# Designing a nanobody against a HEPN domain protein

A phenylalanine on one of the target's helices offers a binder an aromatic ring to pack against, right beside a negatively charged glutamate. The target is a HEPN domain-containing protein from Hyphomicrobiales, and the binder is a nanobody.

Target sequence: MTLERNTLQAIAGAKLRDAELLFQNQRYSNAYYLFGYAAEIAIKSRISRLFQPDTIPDKKFVQDVYSHDLNRLIALAGLFSDLTQSRTASPIFDGHWSAVSDWNEASRYDMIDVFEATAMRNAMVDEEQGIFRWLQERW

Starting nanobody: EVQLVESGGGLVQPGRSLTLSCAASGFTFRKYRMGWYRQAPGKQRELVAAIIAVNANAADSVKGRFTISRDNAKNSIYLQMNSLRPEDTALYYCAATRRGSPDYEYWGQGTQVTVSS

In silico complex, binder last:
Amino acid sequence: MTLERNTLQAIAGAKLRDAELLFQNQRYSNAYYLFGYAAEIAIKSRISRLFQPDTIPDKKFVQDVYSHDLNRLIALAGLFSDLTQSRTASPIFDGHWSAVSDWNEASRYDMIDVFEATAMRNAMVDEEQGIFRWLQERW
Amino acid sequence: EVQLVESGGGLVQPGRSLTLSCAASGFTFRKYRMGWYRQAPGKQRELVAAIIAVNANAADSVKGRFTISRDNAKNSIYLQMNSLRPEDTALYYCAATRRGSPDYEYWGQGTQVTVSS
Repeated sequence: MTLERNTLQAIAGAKLRDAELLFQNQRYSNAYYLFGYAAEIAIKSRISRLFQPDTIPDKKFVQDVYSHDLNRLIALAGLFSDLTQSRTASPIFDGHWSAVSDWNEASRYDMIDVFEATAMRNAMVDEEQGIFRWLQERW
Repeated sequence: EVQLVESGGGLVQPGRSLTLSCAASGFTFRKYRMGWYRQAPGKQRELVAAIIAVNANAADSVKGRFTISRDNAKNSIYLQMNSLRPEDTALYYCAATRRGSPDYEYWGQGTQVTVSS
């Protein structure tokens, strides 16, 4: 199945809404997981802009796209400089990215309490300094 | 070597305030979830407050009275305890773990807080 950029964007938004619903129903481990997954998919939607039509991408590039390491994906998306600038400009944003970037796909096996889930939620959806909106502006 | 050193405990009268401190060393402080736990005699150890990156939260039993804070420049966390009650009497522990872990890896020796007339 080939996933287009706008489909990835829609999926990322849906995962964010699903995570919020789970959080509100005290399903903290699942909420935590889906919040992080929304960030991963959002970054991958931007990475999709970097594939050239009618070419075969570099093998390392293809392997890195399947990473679940958000810092690696940010670099692959060409957002490392923007991220560094935003982190330097705002201690709150820096803390939010730190919280989100500790996530990976193995987090589906983690037992997450309300405090960890709340920190992830706030990092993703903070009105002014939220990671998801930051990604939306650049995807 | 990882060290967590609590301080600031003591004997206080009900209704008074106390600030606990925990100095950390031996790990990349900003990457760790920090928390305060307490254990009263004959009771299970319970989480009092936690701070994860910039997000501070207190347990329901102390919400509105206790506030956790973090100073990354000093590798320290603090617990501001207001309106102290006799049931807050406990040994208070500082704890640290990598974020995403359910169990705290490192524990301090504890500092005693006694609230009594």

The structures and effects on binding are all computed, so treat them as plausible estimates rather than measurements.

Each round makes substitutions in the binding loops (CDRs) of the reference, the best design so far. Numbering is sequential along each chain, not an antibody scheme. The first reference is the starting nanobody, which cannot be placed reliably on the target, so its contacts are unknown.

## Round 1: I to R at position 52

Does CDR2 benefit from trading hydrophobic I52 for a long, positively charged arginine?

Result: The variant comes out behind in the prediction, with no dependable pose to explain why.

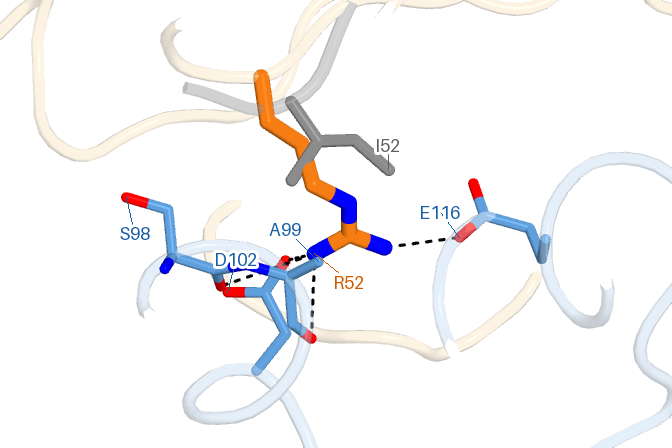
I to R at position 52, with the old binder overlaid on the new pose: old side chain gray, new one orange, and target S98, A99, D102 and E116 blue. The close-ups each come from a single predicted structure, whose polar contacts are dashed; some don't hold up in repeat predictions, and the text doesn't count them.

## Round 2: R to E at position 33

What if glutamate reverses the charge of R33 in CDR1?

Result: The reversal is predicted to be harmful, and the binder's placement remains uncertain.

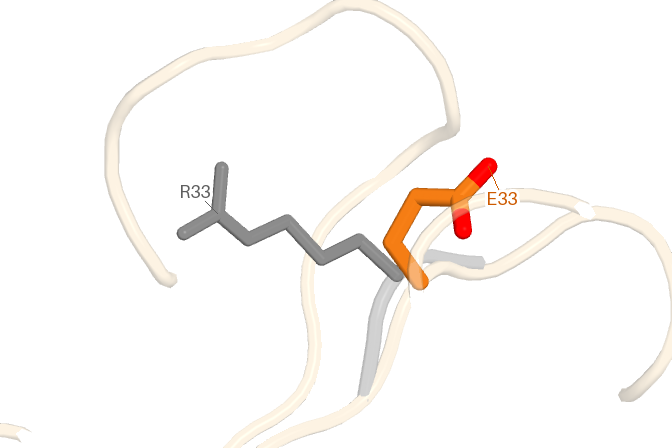
R to E at position 33, overlaid, with no target residue near enough to draw.

## Round 3: N to D at position 57, R to P at position 99

How does an acidic aspartate in CDR2 fare alongside a rigid proline in CDR3?

Result: Together they are expected to reduce affinity. Their separate effects cannot be untangled.

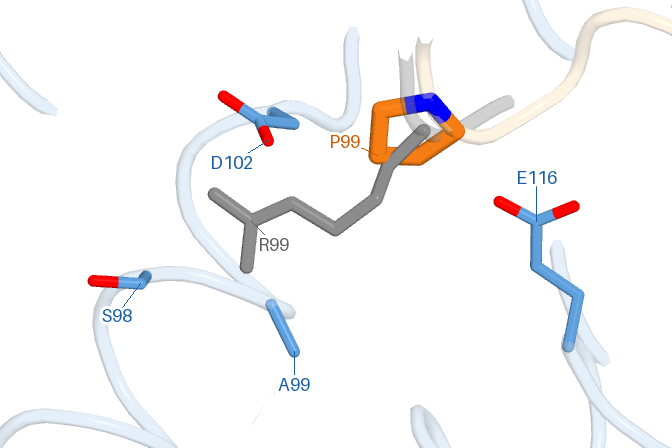
R to P at position 99, with target S98, A99, D102 and E116.

## Round 4: R to N at position 33

Would a shorter, neutral asparagine suit this CDR1 position?

Result: The prediction puts it behind the reference, without a trustworthy pose.

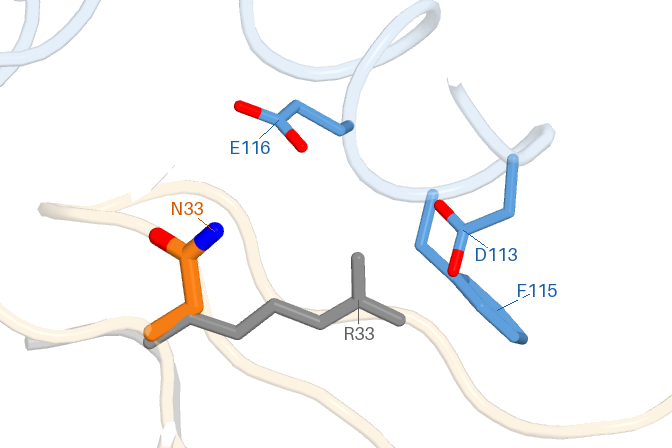
R to N at position 33, with target D113, F115 and E116.

## Round 5: A to L at position 53, R to S at position 99

What happens when CDR2 gains hydrophobic bulk while CDR3 swaps a charge for a small serine?

Result: The pair is predicted to be harmful, and either substitution could be responsible.

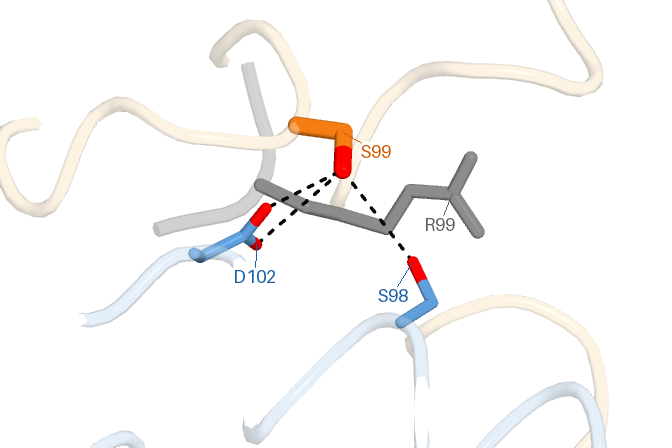
R to S at position 99, overlaid, with target S98 and D102.

## Round 6: R to K at position 33

Can lysine, also positive, stand in for the binder's R33?

Result: Lower affinity is expected. With glutamate and asparagine also behind, arginine's reach or forked tip may matter beyond its charge.

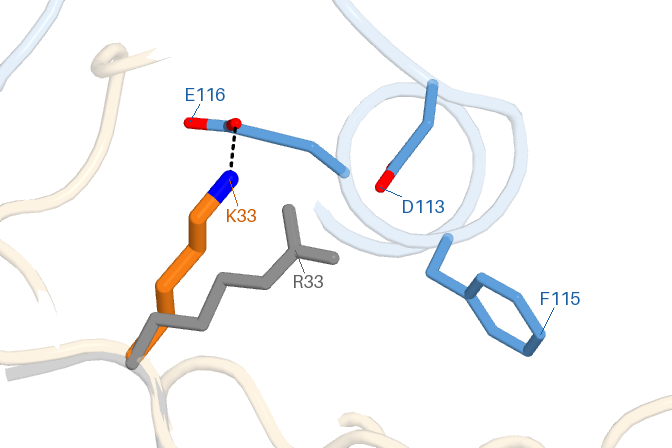
R to K at position 33, with target D113, F115 and E116.

## Round 7: N to K at position 55

Is a long, charged lysine preferable to the compact amide of N55 in CDR2?

Result: Lysine comes out behind in the prediction, and no reliable contacts suggest a cause.

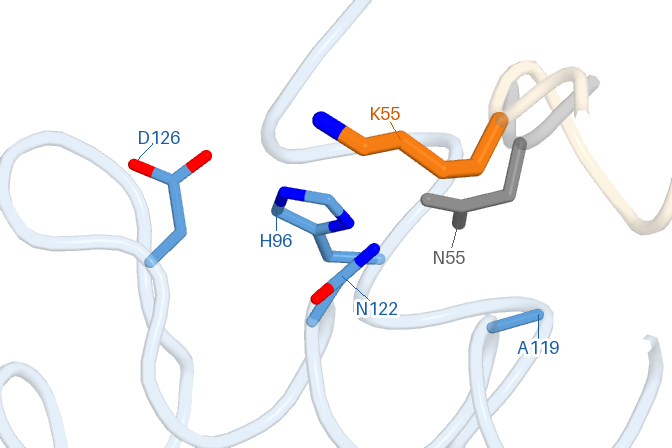
N to K at position 55, with target H96, A119, N122 and D126.

## Round 8: I to V at position 52, R to P at position 99

What about trimming one carbon from I52 in CDR2 while stiffening CDR3?

Result: The combination is expected to reduce affinity. Again, proline's own effect is not isolated.

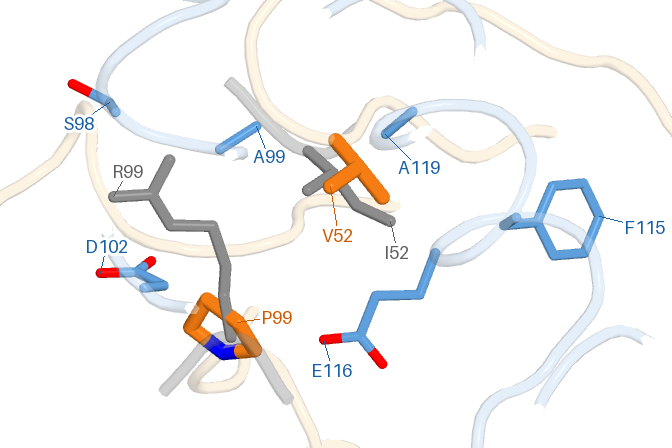
I to V at position 52 and R to P at position 99, with target residues including D102, F115 and E116.

## Round 9: R to Y at position 99

Could an aromatic tyrosine serve CDR3 better than arginine?

Result: It is predicted to be harmful, for reasons the uncertain pose leaves open.

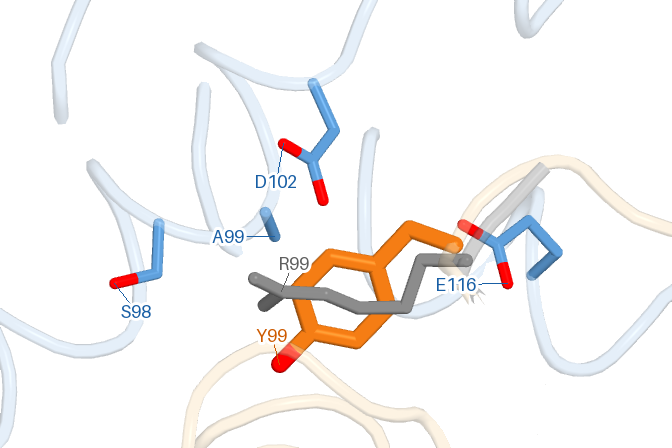
R to Y at position 99, with target S98, A99, D102 and E116.

## Round 10: N to V at position 55

Does CDR2 prefer a small, branched, nonpolar valine to N55?

Result: Valine falls behind in the prediction, and the binder's position stays unresolved.

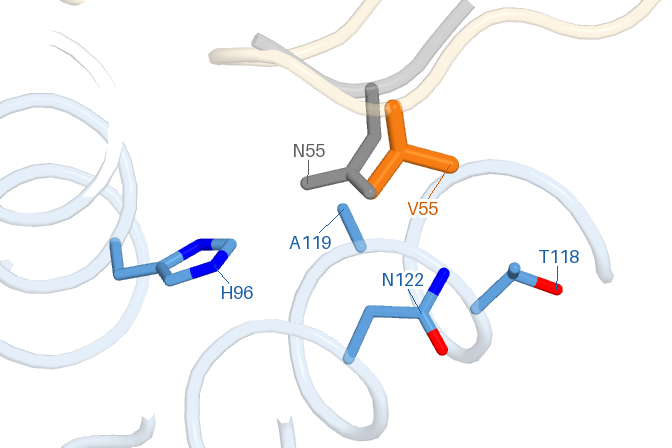
N to V at position 55, with target H96, T118, A119 and N122.

## Round 11: R to L at position 30

What follows if hydrophobic leucine replaces charged R30 in CDR1?

Result: The substitution is predicted to be harmless, but it brings no gain or settled pose and is not kept.

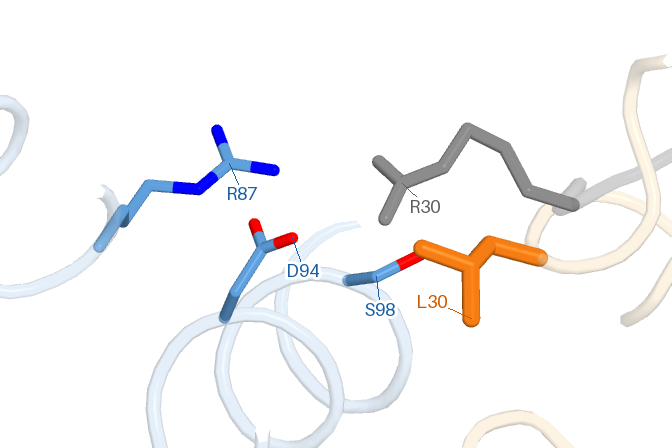
R to L at position 30, with target R87, D94 and S98.

## Round 12: N to P at position 55

Would restricting the CDR2 backbone with proline help?

Result: Proline is expected to reduce affinity. The starting nanobody remains the reference.

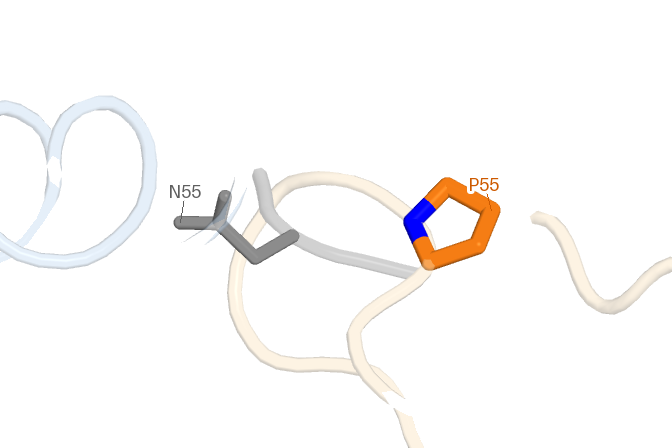
N to P at position 55, overlaid, with no target residue near enough to draw.

## Round 13: N to T at position 55

How does threonine, branched and bearing a hydroxyl, compare with N55 in CDR2?

Result: It comes out far ahead in the prediction and becomes the reference. The nanobody now has a credible pose, with T55 resting against target T118 and A119.

A compact side chain plausibly fits this helical surface. Yet similarly shaped valine falls behind, as do lysine and proline, so the hydroxyl probably matters too. The contacts do not show how.

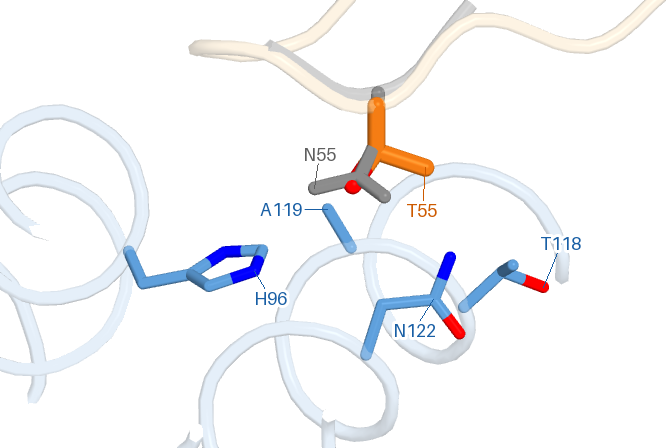
N to T at position 55, with target H96, T118, A119 and N122.

## Round 14: G to R at position 100

G100 in CDR3 only grazes target D110 and E116. What does a long, positive side chain do here?

Result: It is expected to enhance affinity and is carried forward. R100 lies against target Y32, hydrogen-bonds to the backbone of target D102 and forms a salt bridge with target D110. Elsewhere, binder R30 gains a salt bridge with target D94. Arginine likely helps by reaching acidic and aromatic groups that glycine cannot engage.

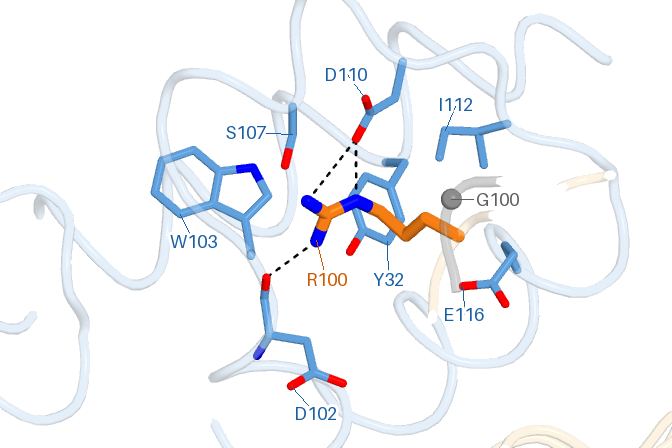
G to R at position 100, with target residues including Y32, D102, D110 and E116.

## Round 15: R to P at position 99

R99 in CDR3 sits against target D102 and forms a salt bridge with it. What does proline do here as a single substitution?

Result: The prediction is about level, so the reference stands. P99 still touches target D102 but cannot pair with its charge, which suggests that this salt bridge contributes little overall.

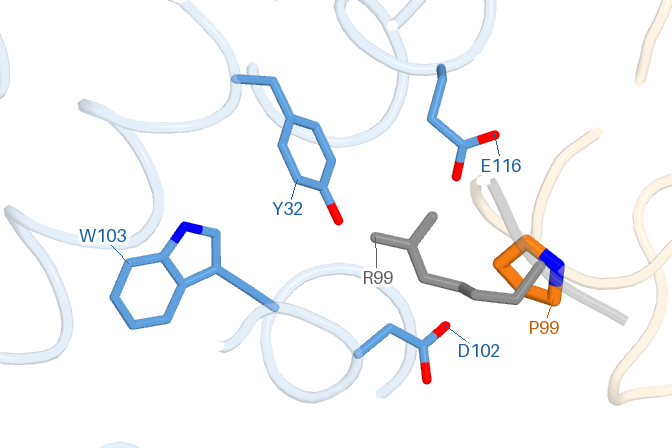
R to P at position 99, with target Y32, D102, W103 and E116.

## Round 16: R to P at position 33

R33 in CDR1 makes a salt bridge with target E116. How does proline fare in its place?

Result: It is predicted to be harmful and is dropped. P33 has no lasting contact with the target, and binder R100 loses its packing against target Y32. New salt bridges from binder R98 to target D102 and binder R99 to target D110 apparently do not compensate. All four replacements for R33 fall behind, suggesting that arginine specifically suits this acidic patch.

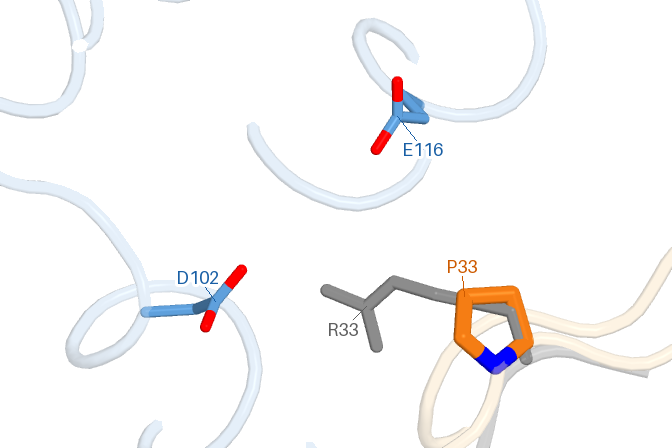
R to P at position 33, with target D102 and E116.

## Round 17: A to V at position 53, R to K at position 99

A53 in CDR2 touches target G95, while R99 in CDR3 packs and pairs with target D102. What comes of enlarging the first and changing the second to lysine?

Result: The pair is predicted to be helpful, and both are kept. V53 reaches target A99 as well as G95, K99 makes no consistent contact, and binder N57 gains a hydrogen bond to target T118. Valine may fill space above those small target residues. Leucine, behind in round 5, might be too large, but it had a different partner, and neither round isolates position 53.

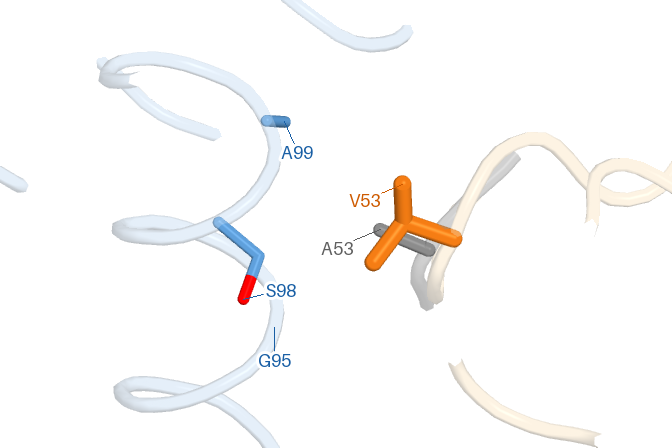
A to V at position 53, with target G95, S98 and A99.

## The final design

The best design comes from round 17. It carries A to V at position 53, N to T at position 55, R to K at position 99 and G to R at position 100. It comes out far ahead of the start in the prediction, and its interface is modelled with moderate confidence.

Final nanobody: EVQLVESGGGLVQPGRSLTLSCAASGFTFRKYRMGWYRQAPGKQRELVAAIIVVTANAADSVKGRFTISRDNAKNSIYLQMNSLRPEDTALYYCAATRKRSPDYEYWGQGTQVTVSS

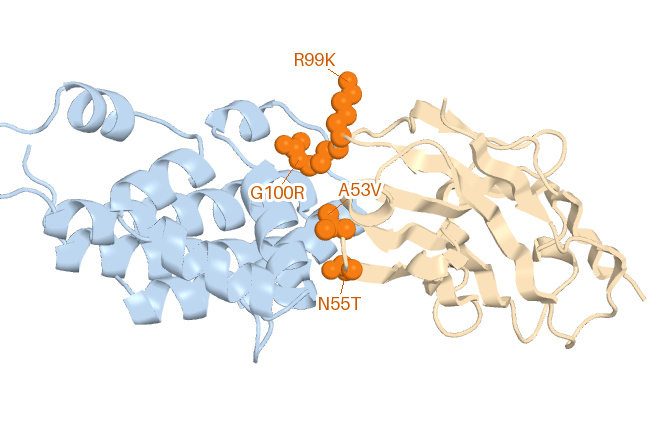
The final complex, with the target pale blue, the binder pale orange and the substituted side chains as orange spheres.

## What this target wants

The predictions favor hydrophobic packing around target F115, supplied by binder L47, A50 and I52. Binder N57 joins them and hydrogen-bonds to target T118. Compact side chains suit the neighboring helical surfaces: valines at binder positions 53 and 54 over target G95, and especially threonine at 55 against target T118 and A119.

The acidic part of the site favors two arginines. In the final model, binder R33 bridges target D102 and E116. Binder R100 pairs with target D110, hydrogen-bonds to target Y32 and S107, and packs against target Y32, I112 and E116.

Binder position 99 looks more tolerant once the pose is established. The predictions argue against replacing binder R33, and, on the evidence of the starting design, against arginine at 52, tyrosine at 99, and lysine, valine or proline at 55.